# Shaping a minibinder against a flavin reductase-like protein

An arginine in a loop stands out at this site on the target, a flavin reductase like domain-containing protein from Actinomycetes. The starting binder, an 85-residue helical miniprotein, meets it with hydrogen bonds, a salt bridge and an aromatic ring. All structures and outcomes here come from a structural model, so they are plausible predictions that no experiment has checked.

Target sequence: MIDGRLFRDVLSQYPSGVTIVTTRDGNGVPRGFTASAFCAVSLDPPLVCVCLARSARCHPAFAGTDTFVVNFLRPEHVDLASVFAGRDVDKFAHGGFAGDGASAVAVDNALAVLVCSVHARFEAGDHTMLIGAVRSVDSSPGEPLVFHGRRFRRLTELEC

Starting binder: SSAARLMIQSVINAAERYAERHGLDFDAERFRELGRENIERIAEELLEFMFPGLDPDELEALSDEEYDEHMYRVLLRAMAAAGLI

This is the structural model for those sequences.
């Protein structure tokens, strides 16, 4: 059995992008969470995965939804990412989202927006693996927000 | 910024719940006033302490009591680091 502190310390060395994942619940109310546990899964069909804690307050919305949006974040979104990791505030009240439709709104000026239909859900320990079939994408150039060493970071170019 | 105000508000709300539940001395209105007067400095300090020892996904997994205790500790550390207490 691996020590939990050692496991988290080792995992923190693996850099990741940062996402905000959104949906609308059964009443049309926007719900969402900040996630670093994102990966590409398949090209054909085009599939992605996000992991959501089963104990998360937003979990029922994602368990019941047919669609969700994955928003890749930029460094300018660091405060927004922190709000979406928090509780007991209206995460959507401060603006910073765009959209008009039946799905949860996209993050303004996101690095990329992936609109997904739910392909599958799998339980994996204390998380749900939410597999999305990517239906549309939108992206623009720029720098990603990174999570590494338990901190939000920027990327810098390598020097030769 | 609006996100920075919401983050500060969220942390203070959680800290207040923890303090009330445990009978701790905690002047929530003072912290809200300091938060309004020092938005950028407090937001910067909160980000320094909010995720040490926790992955972003790990905050989603905390129990309500664990979350409130964590944010209580984070708030006090951030305010002290900002020189406000």
């Amino acid at each position: 059995m691996i020590d939990g502190r050692l496991f988290r310390d080792v995992l923190s060395q693996y850099p990741s992008g940062v996402t905000i994942v959104t949906t609308r619940d059964g009443n049309g109310v926007p719900r969402g969470f900040t996630a670093s546990a994102f990966c590409a899964v398949s090209l054909d069909p085009p599939l992605v995965c996000v992991c959501l804690a089963r104990s998360a307050r937003c979990h029922p919305a994602f368990a019941g939804t047919d669609t969700f949006v994955v928003n890749f974040l930029r460094p300018e979104h660091v405060d927004l990412a922190s709000v979406f990791a928090g509780r007991d505030v209206d995460k959507f009240a401060h603006g910073g989202f765009a959209g008009d439709g039946a799905s949860a709104v996209a993050v303004d000026n996101a690095l990329a927006v992936l609109v997904c239909s739910v392909h599958a859900r799998f339980e994996a320990g204390d998380h749900t693996m939410l597999i999305g079939a990517v239906r549309s994408v939108d992206s623009s150039p720029g720098e990603p927000l990174v999570f590494h060493g338990r901190r939000f970071r920027r990327l810098t170019e390598l020097e030769c | 910024s609006s996100a920075a105000r919401l983050m500060i508000q969220s942390v203070i709300n959680a800290a207040e719940r923890y303090a009330e539940r445990h009978g701790l001395d905690f002047d929530a209105e003072r912290f809200r006033e300091l938060g309004r007067e020092n938005i950028e400095r407090i937001a910067e300090e909160l980000l320094e302490f909010m995720f040490p020892g926790l992955d972003p996904d790990e905050l989603e997994a905390l129990s309500d009591e664990e979350y409130d205790e964590h944010m209580y500790r984070v708030l006090l550390r951030a305010m002290a680091a900002a020189g406000l207490i």

That arginine is the target's Arg87. Each round mutates the working design, the best binder so far, and mutations carry forward only when the result scores above it.

## Helices 1 and 3

What does Ser10→Glu do in helix 1? It scores below the working design. Serine hydrogen-bonds to the backbone of the target's Arg87 and rests against Val89. Glutamate may be too long for that spot, but the mutant cannot be placed reliably.

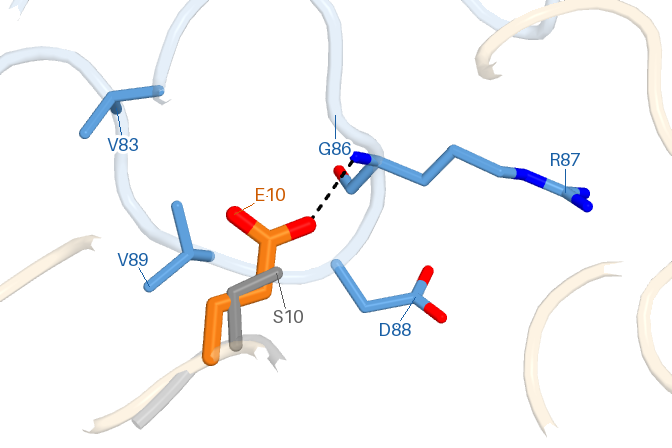
Ser10→Glu near target Arg87 and Val89, with the old side chain gray, the new one orange and target residues blue. The close-ups each come from a single predicted structure, whose polar contacts are dashed; only those that persist from model to model count as bonds in the text.

How about Leu47→Met in helix 3? The two designs score about level, so leucine stays. Methionine turns a glancing contact into packing against the target's Ser82 and Phe152, but helix 1 loses contact with target His94 and Val89, perhaps cancelling the gain.

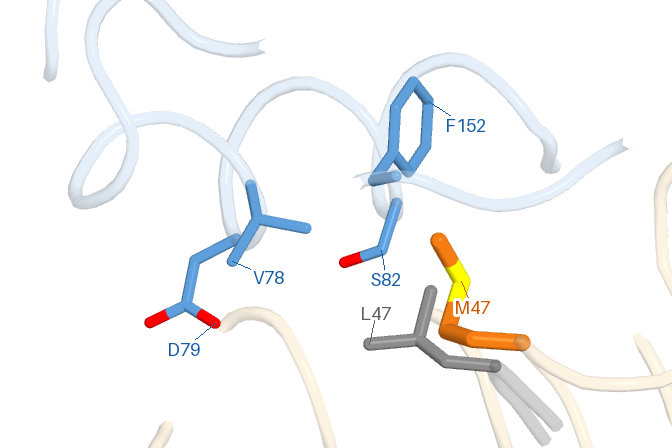
Leu47→Met beside target Ser82 and Phe152.

## Helix 4 and its surroundings

Does Glu60→Gln matter in helix 4? It scores above the working design and is kept. Glutamate simply lies against the target's Ala56. Glutamine also reaches Phe33, hydrogen-bonds to the Phe84 backbone and bonds to Arg87 through its own backbone. An amide can donate a hydrogen bond where a carboxylate cannot, which probably suits this spot.

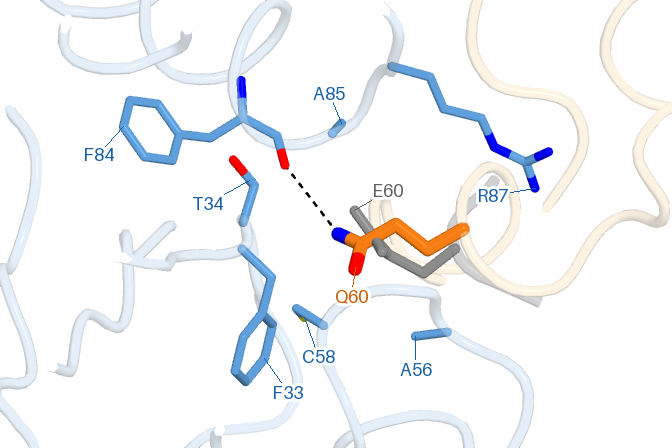
Glu60→Gln among target Phe33, Ala56, Phe84 and Arg87.

What comes of Asp55→His in the preceding loop? The result is roughly a tie, and aspartate remains. Its hydrogen bonds to the target's Ser36 and Ala37 give way to faint histidine contacts with Ser36 and Phe147. The contacts don't explain why this costs so little.

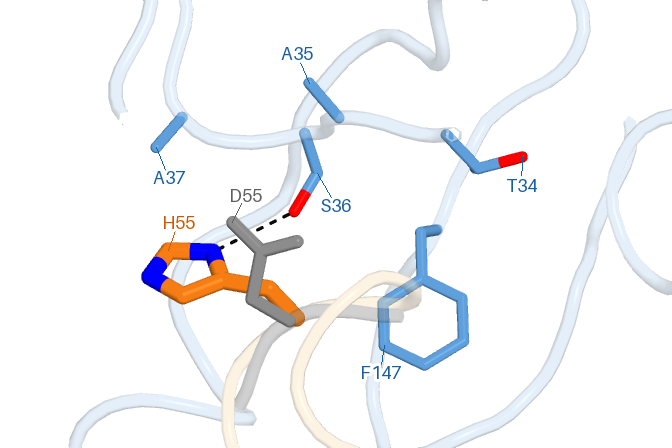
Asp55→His near target Ser36, Ala37 and Phe147.

How do Glu58→Pro and Gln60→Trp fare in helix 4? The pair scores far below the working design. Proline makes firmer contact with the target's Arg8, while tryptophan trades glutamine's partners for target Ala53, Ser55 and His127. The bulky ring may displace its neighbours, or proline may strain the helix.

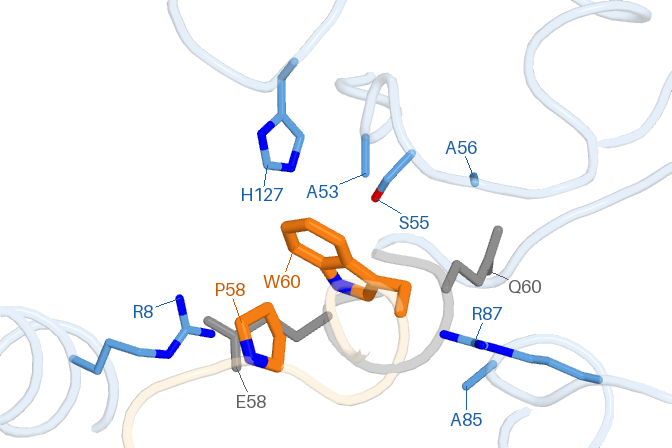
Gln60→Trp and Glu58→Pro with target Arg8, Ala53, Ser55 and His127.

What if the loop takes Leu54→Trp and helix 4 takes Asp57→Leu? This version scores below the working design. Tryptophan keeps the target's Leu11 and adds Arg8 and Ser36, while leucine engages Phe33, Thr34 and Leu52 more closely than aspartate does. The binder's Phe51 loses target Ser82, however, so the new packing may come at a price elsewhere.

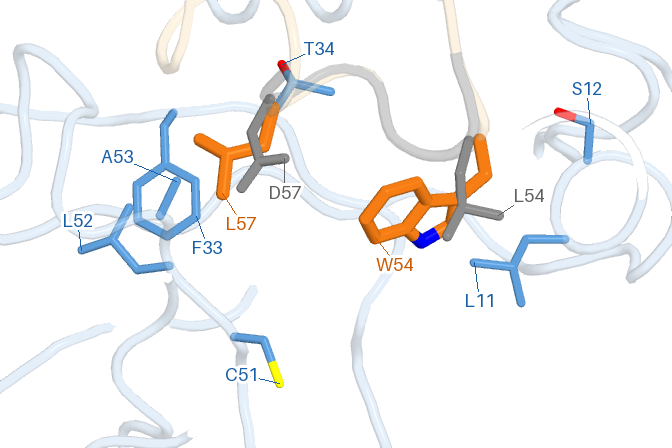
Asp57→Leu and Leu54→Trp with target Leu11, Phe33, Thr34 and Leu52.

And Leu59→Phe with Gln60→Ala, both in helix 4? Together they score below the working design. Position 59 still touches the target's Ala85 but loses its backbone hydrogen bond to Arg87, and alanine only grazes Ala56 and Arg87. Either loss could be responsible.

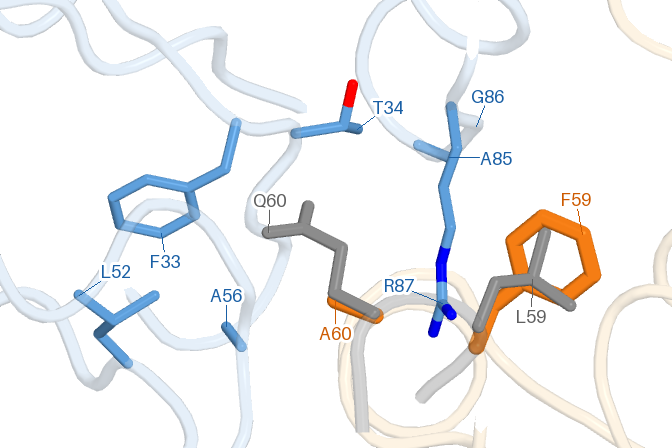
Gln60→Ala and Leu59→Phe near target Ala56, Ala85 and Arg87.

Where do Ser2→Asp in helix 1 and Gln60→Glu lead? The design scores far below the working one. Aspartate settles against the target's His94. Glutamate gains a salt bridge to target Lys91 but gives up Phe33, Ala56 and Phe84. This fits the earlier preference for glutamine, though the binder's Asp2 may share the blame.

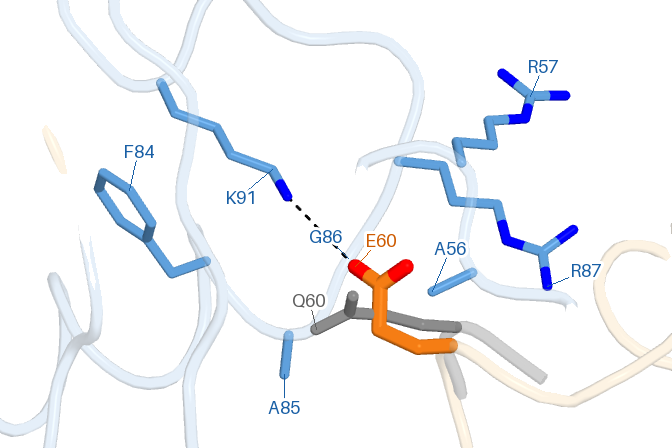
Gln60→Glu beside target Phe84, Arg87 and Lys91.

What happens with Met7→Phe in helix 1 and Leu59→Val? The combination scores above the working design, and both carry forward. Phenylalanine lies on the target's Ser82, as methionine does, while valine loosens contact with Ala85 and Arg87. Binder Ser10 and Gln60 each lose a hydrogen bond, but Asp57 gains one to target His127 and Glu58 pairs with target Arg150. Helix 4 may be reseating, though neither mutation can be credited alone.

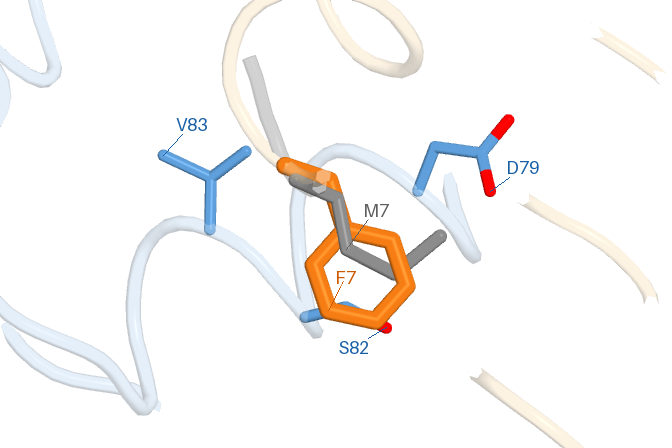
Met7→Phe with target Asp79, Ser82 and Val83.

## Around the loop after helix 3

How does this loop respond to Pro52→Glu and Asp55→Thr? The mutant scores below the working design. Threonine preserves contact with the target's Phe147, but glutamate finds no lasting partner where proline skims Arg150 and Arg151. Losing proline's stiffness may contribute.

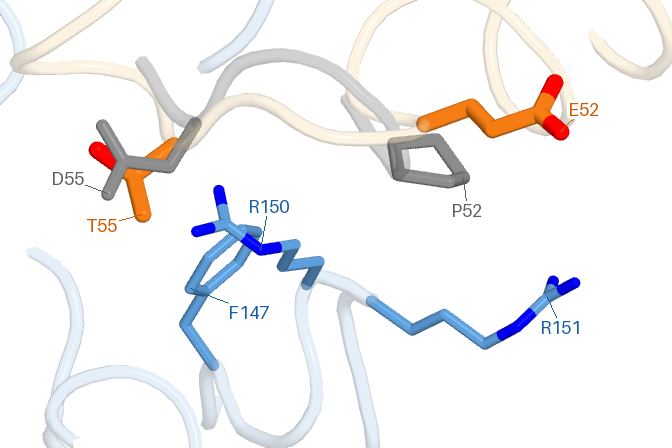
Asp55→Thr and Pro52→Glu near target Phe147, Arg150 and Arg151.

What about Phe51→Asp in the same loop? This round scores far below the working design. The ring nestles among the target's Ser82, Ala85, Phe147 and Phe152, whereas aspartate holds on to nothing. A short, charged side chain is presumably a poor match for this largely nonpolar patch.

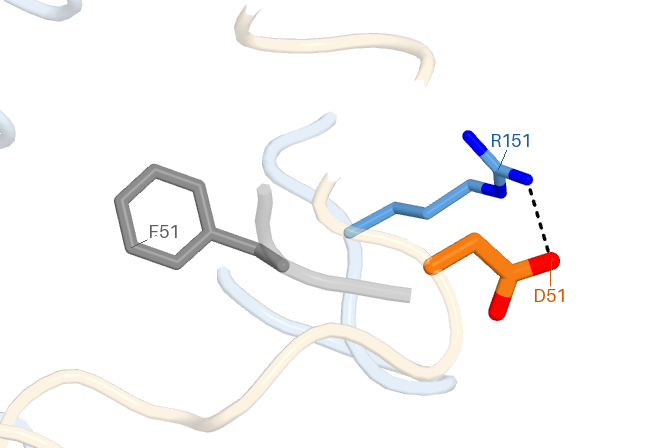
Phe51→Asp near target Arg151, with the old binder laid onto the new pose.

Does pairing Ala4→Leu in helix 1 with Pro52→Glu change things? It scores far below the working design. Leucine touches the target's Asp79 just as alanine does, and glutamate hardly reaches Arg150. Contacts with target Val78, Leu80 and Asp88 drop away elsewhere, suggesting a shift of helices 1 and 3.

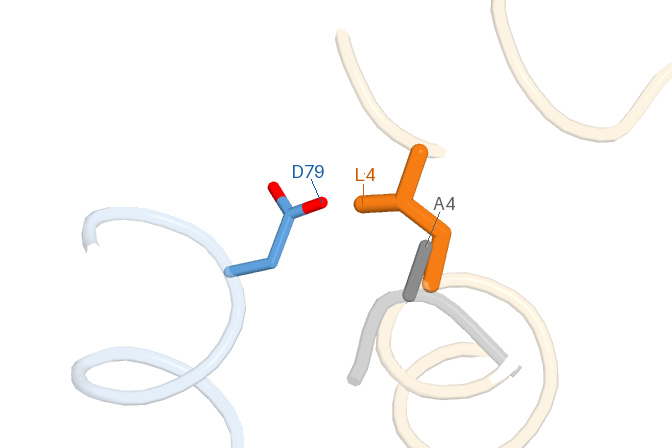
Ala4→Leu beside target Asp79.

What does reversing a charge with Glu48→Arg do in helix 3? The result scores far below the working design. A salt bridge with the target's Arg151 becomes a meeting of two positive charges, so repulsion is the likely cause. The binder's Glu58 also loses its bridge to target Arg150.

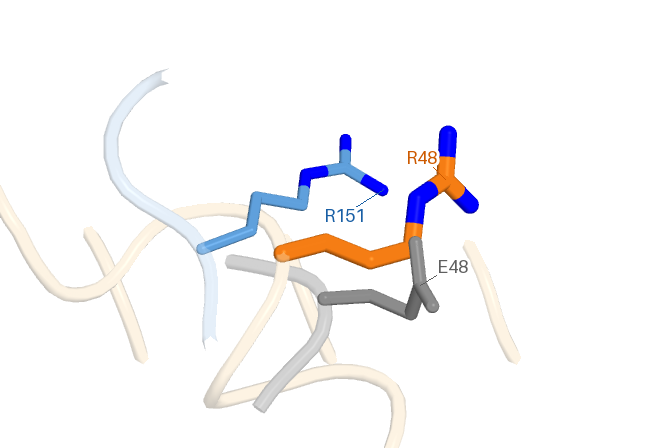
Glu48→Arg beside target Arg151.

Back in the loop, how does Pro52→Ser fare? Serine scores below proline. The light touch on the target's Arg150 remains, and only that on Arg151 disappears. So small a difference suggests that proline matters mainly for the loop's shape.

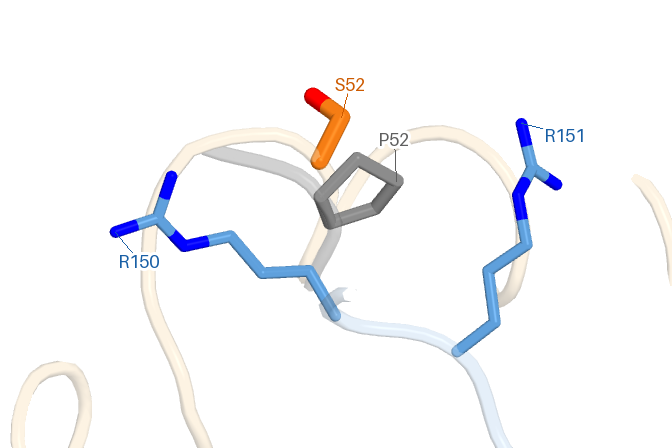
Pro52→Ser near target Arg150 and Arg151.

## Across the helical face

What follows from Glu58→Asp in helix 4 and Tyr67→Arg in helix 5? They score far below the working design. Glutamate bridges to the target's Arg8 and Arg150, while tyrosine covers Gly86 and Arg87 and hydrogen-bonds to the latter's backbone. Aspartate may fall short and arginine may be repelled, but the mutant's placement is too uncertain to tell.

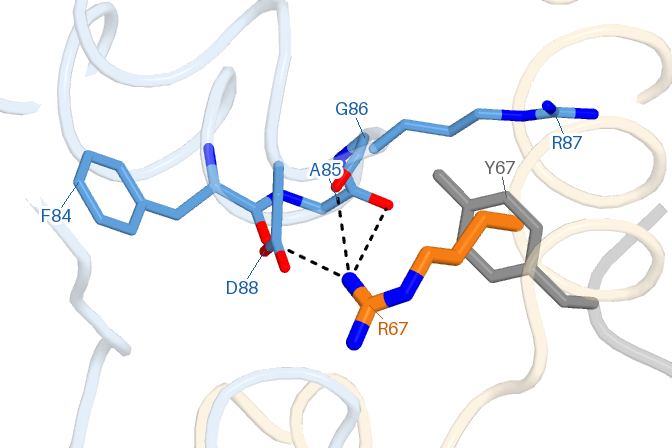
Tyr67→Arg with target Gly86, Arg87 and Asp88.

How do Phe7→Leu in helix 1 and Gln60→Ala in helix 4 compare? This pair scores below the working design. Leucine retains the target's Ser82. Alanine keeps a backbone hydrogen bond to Arg87 but loses glutamine's hold on Thr34 and Ala85, which points tentatively to position 60.

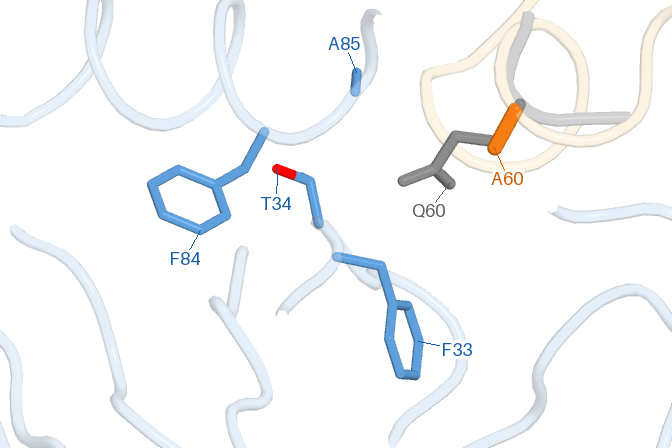
Gln60→Ala near target Phe33, Thr34 and Ala85.

What do Ala43→Arg in helix 3 and Val59→Gln in helix 4 bring? They score above the working design, and both are kept. Alanine scarcely reaches the target's Asp79, whereas arginine lies against it and forms a salt bridge. Position 59 regains a backbone hydrogen bond to target Arg87 as the binder's Gln60 loses its own. The charge pairing plausibly helps, though the two mutations are not tested separately.

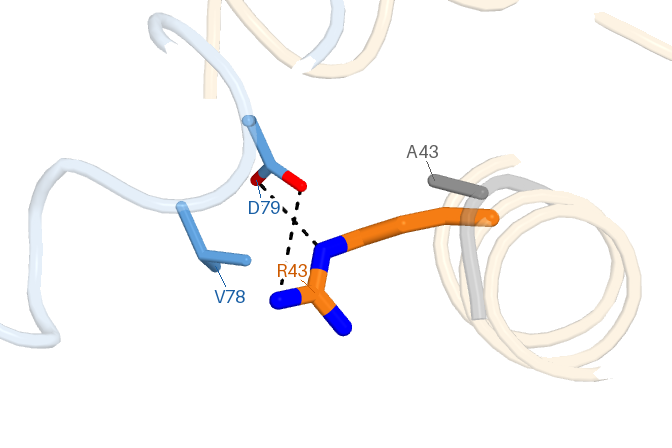
Ala43→Arg beside target Val78 and Asp79.

## The whole interface

The best design carries Met7→Phe, Ala43→Arg, Leu59→Gln and Glu60→Gln. It scores far above the start, with a confidently predicted interface.

Final binder: SSAARLFIQSVINAAERYAERHGLDFDAERFRELGRENIERIREELLEFMFPGLDPDEQQALSDEEYDEHMYRVLLRAMAAAGLI

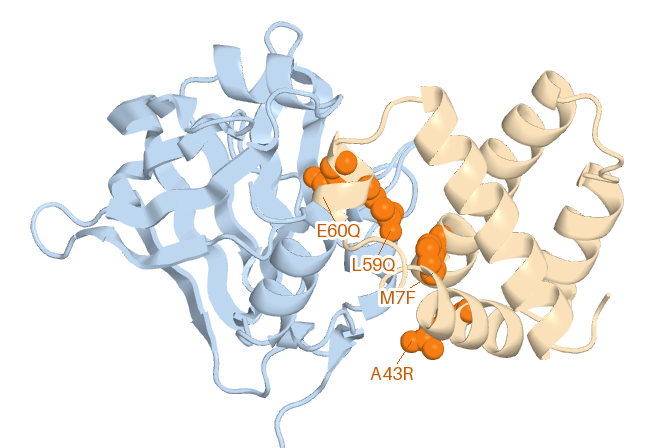
The final complex, with the target pale blue, the binder pale orange and side chains that differ from the start as orange spheres.

The predictions favor a binder with a nonpolar ring at position 51, against the target's Phe147 and Phe152, followed by proline at 52. At position 60 they favor glutamine, a neutral amide that can reach the target's backbone. Designs with glutamate, alanine or tryptophan there all score lower, although most carry a second mutation.

Around these positions, the favored design matches charges: binder Glu48 with target Arg151 and, on less direct evidence, binder Glu58 with target Arg150 and binder Arg43 with target Asp79. It surrounds the target's Arg87 with its own Asp64, Tyr67 and the backbone of positions 59 and 62. The changes most clearly disfavored are an acid in place of the Phe51 ring and a positive charge facing the target's Arg151.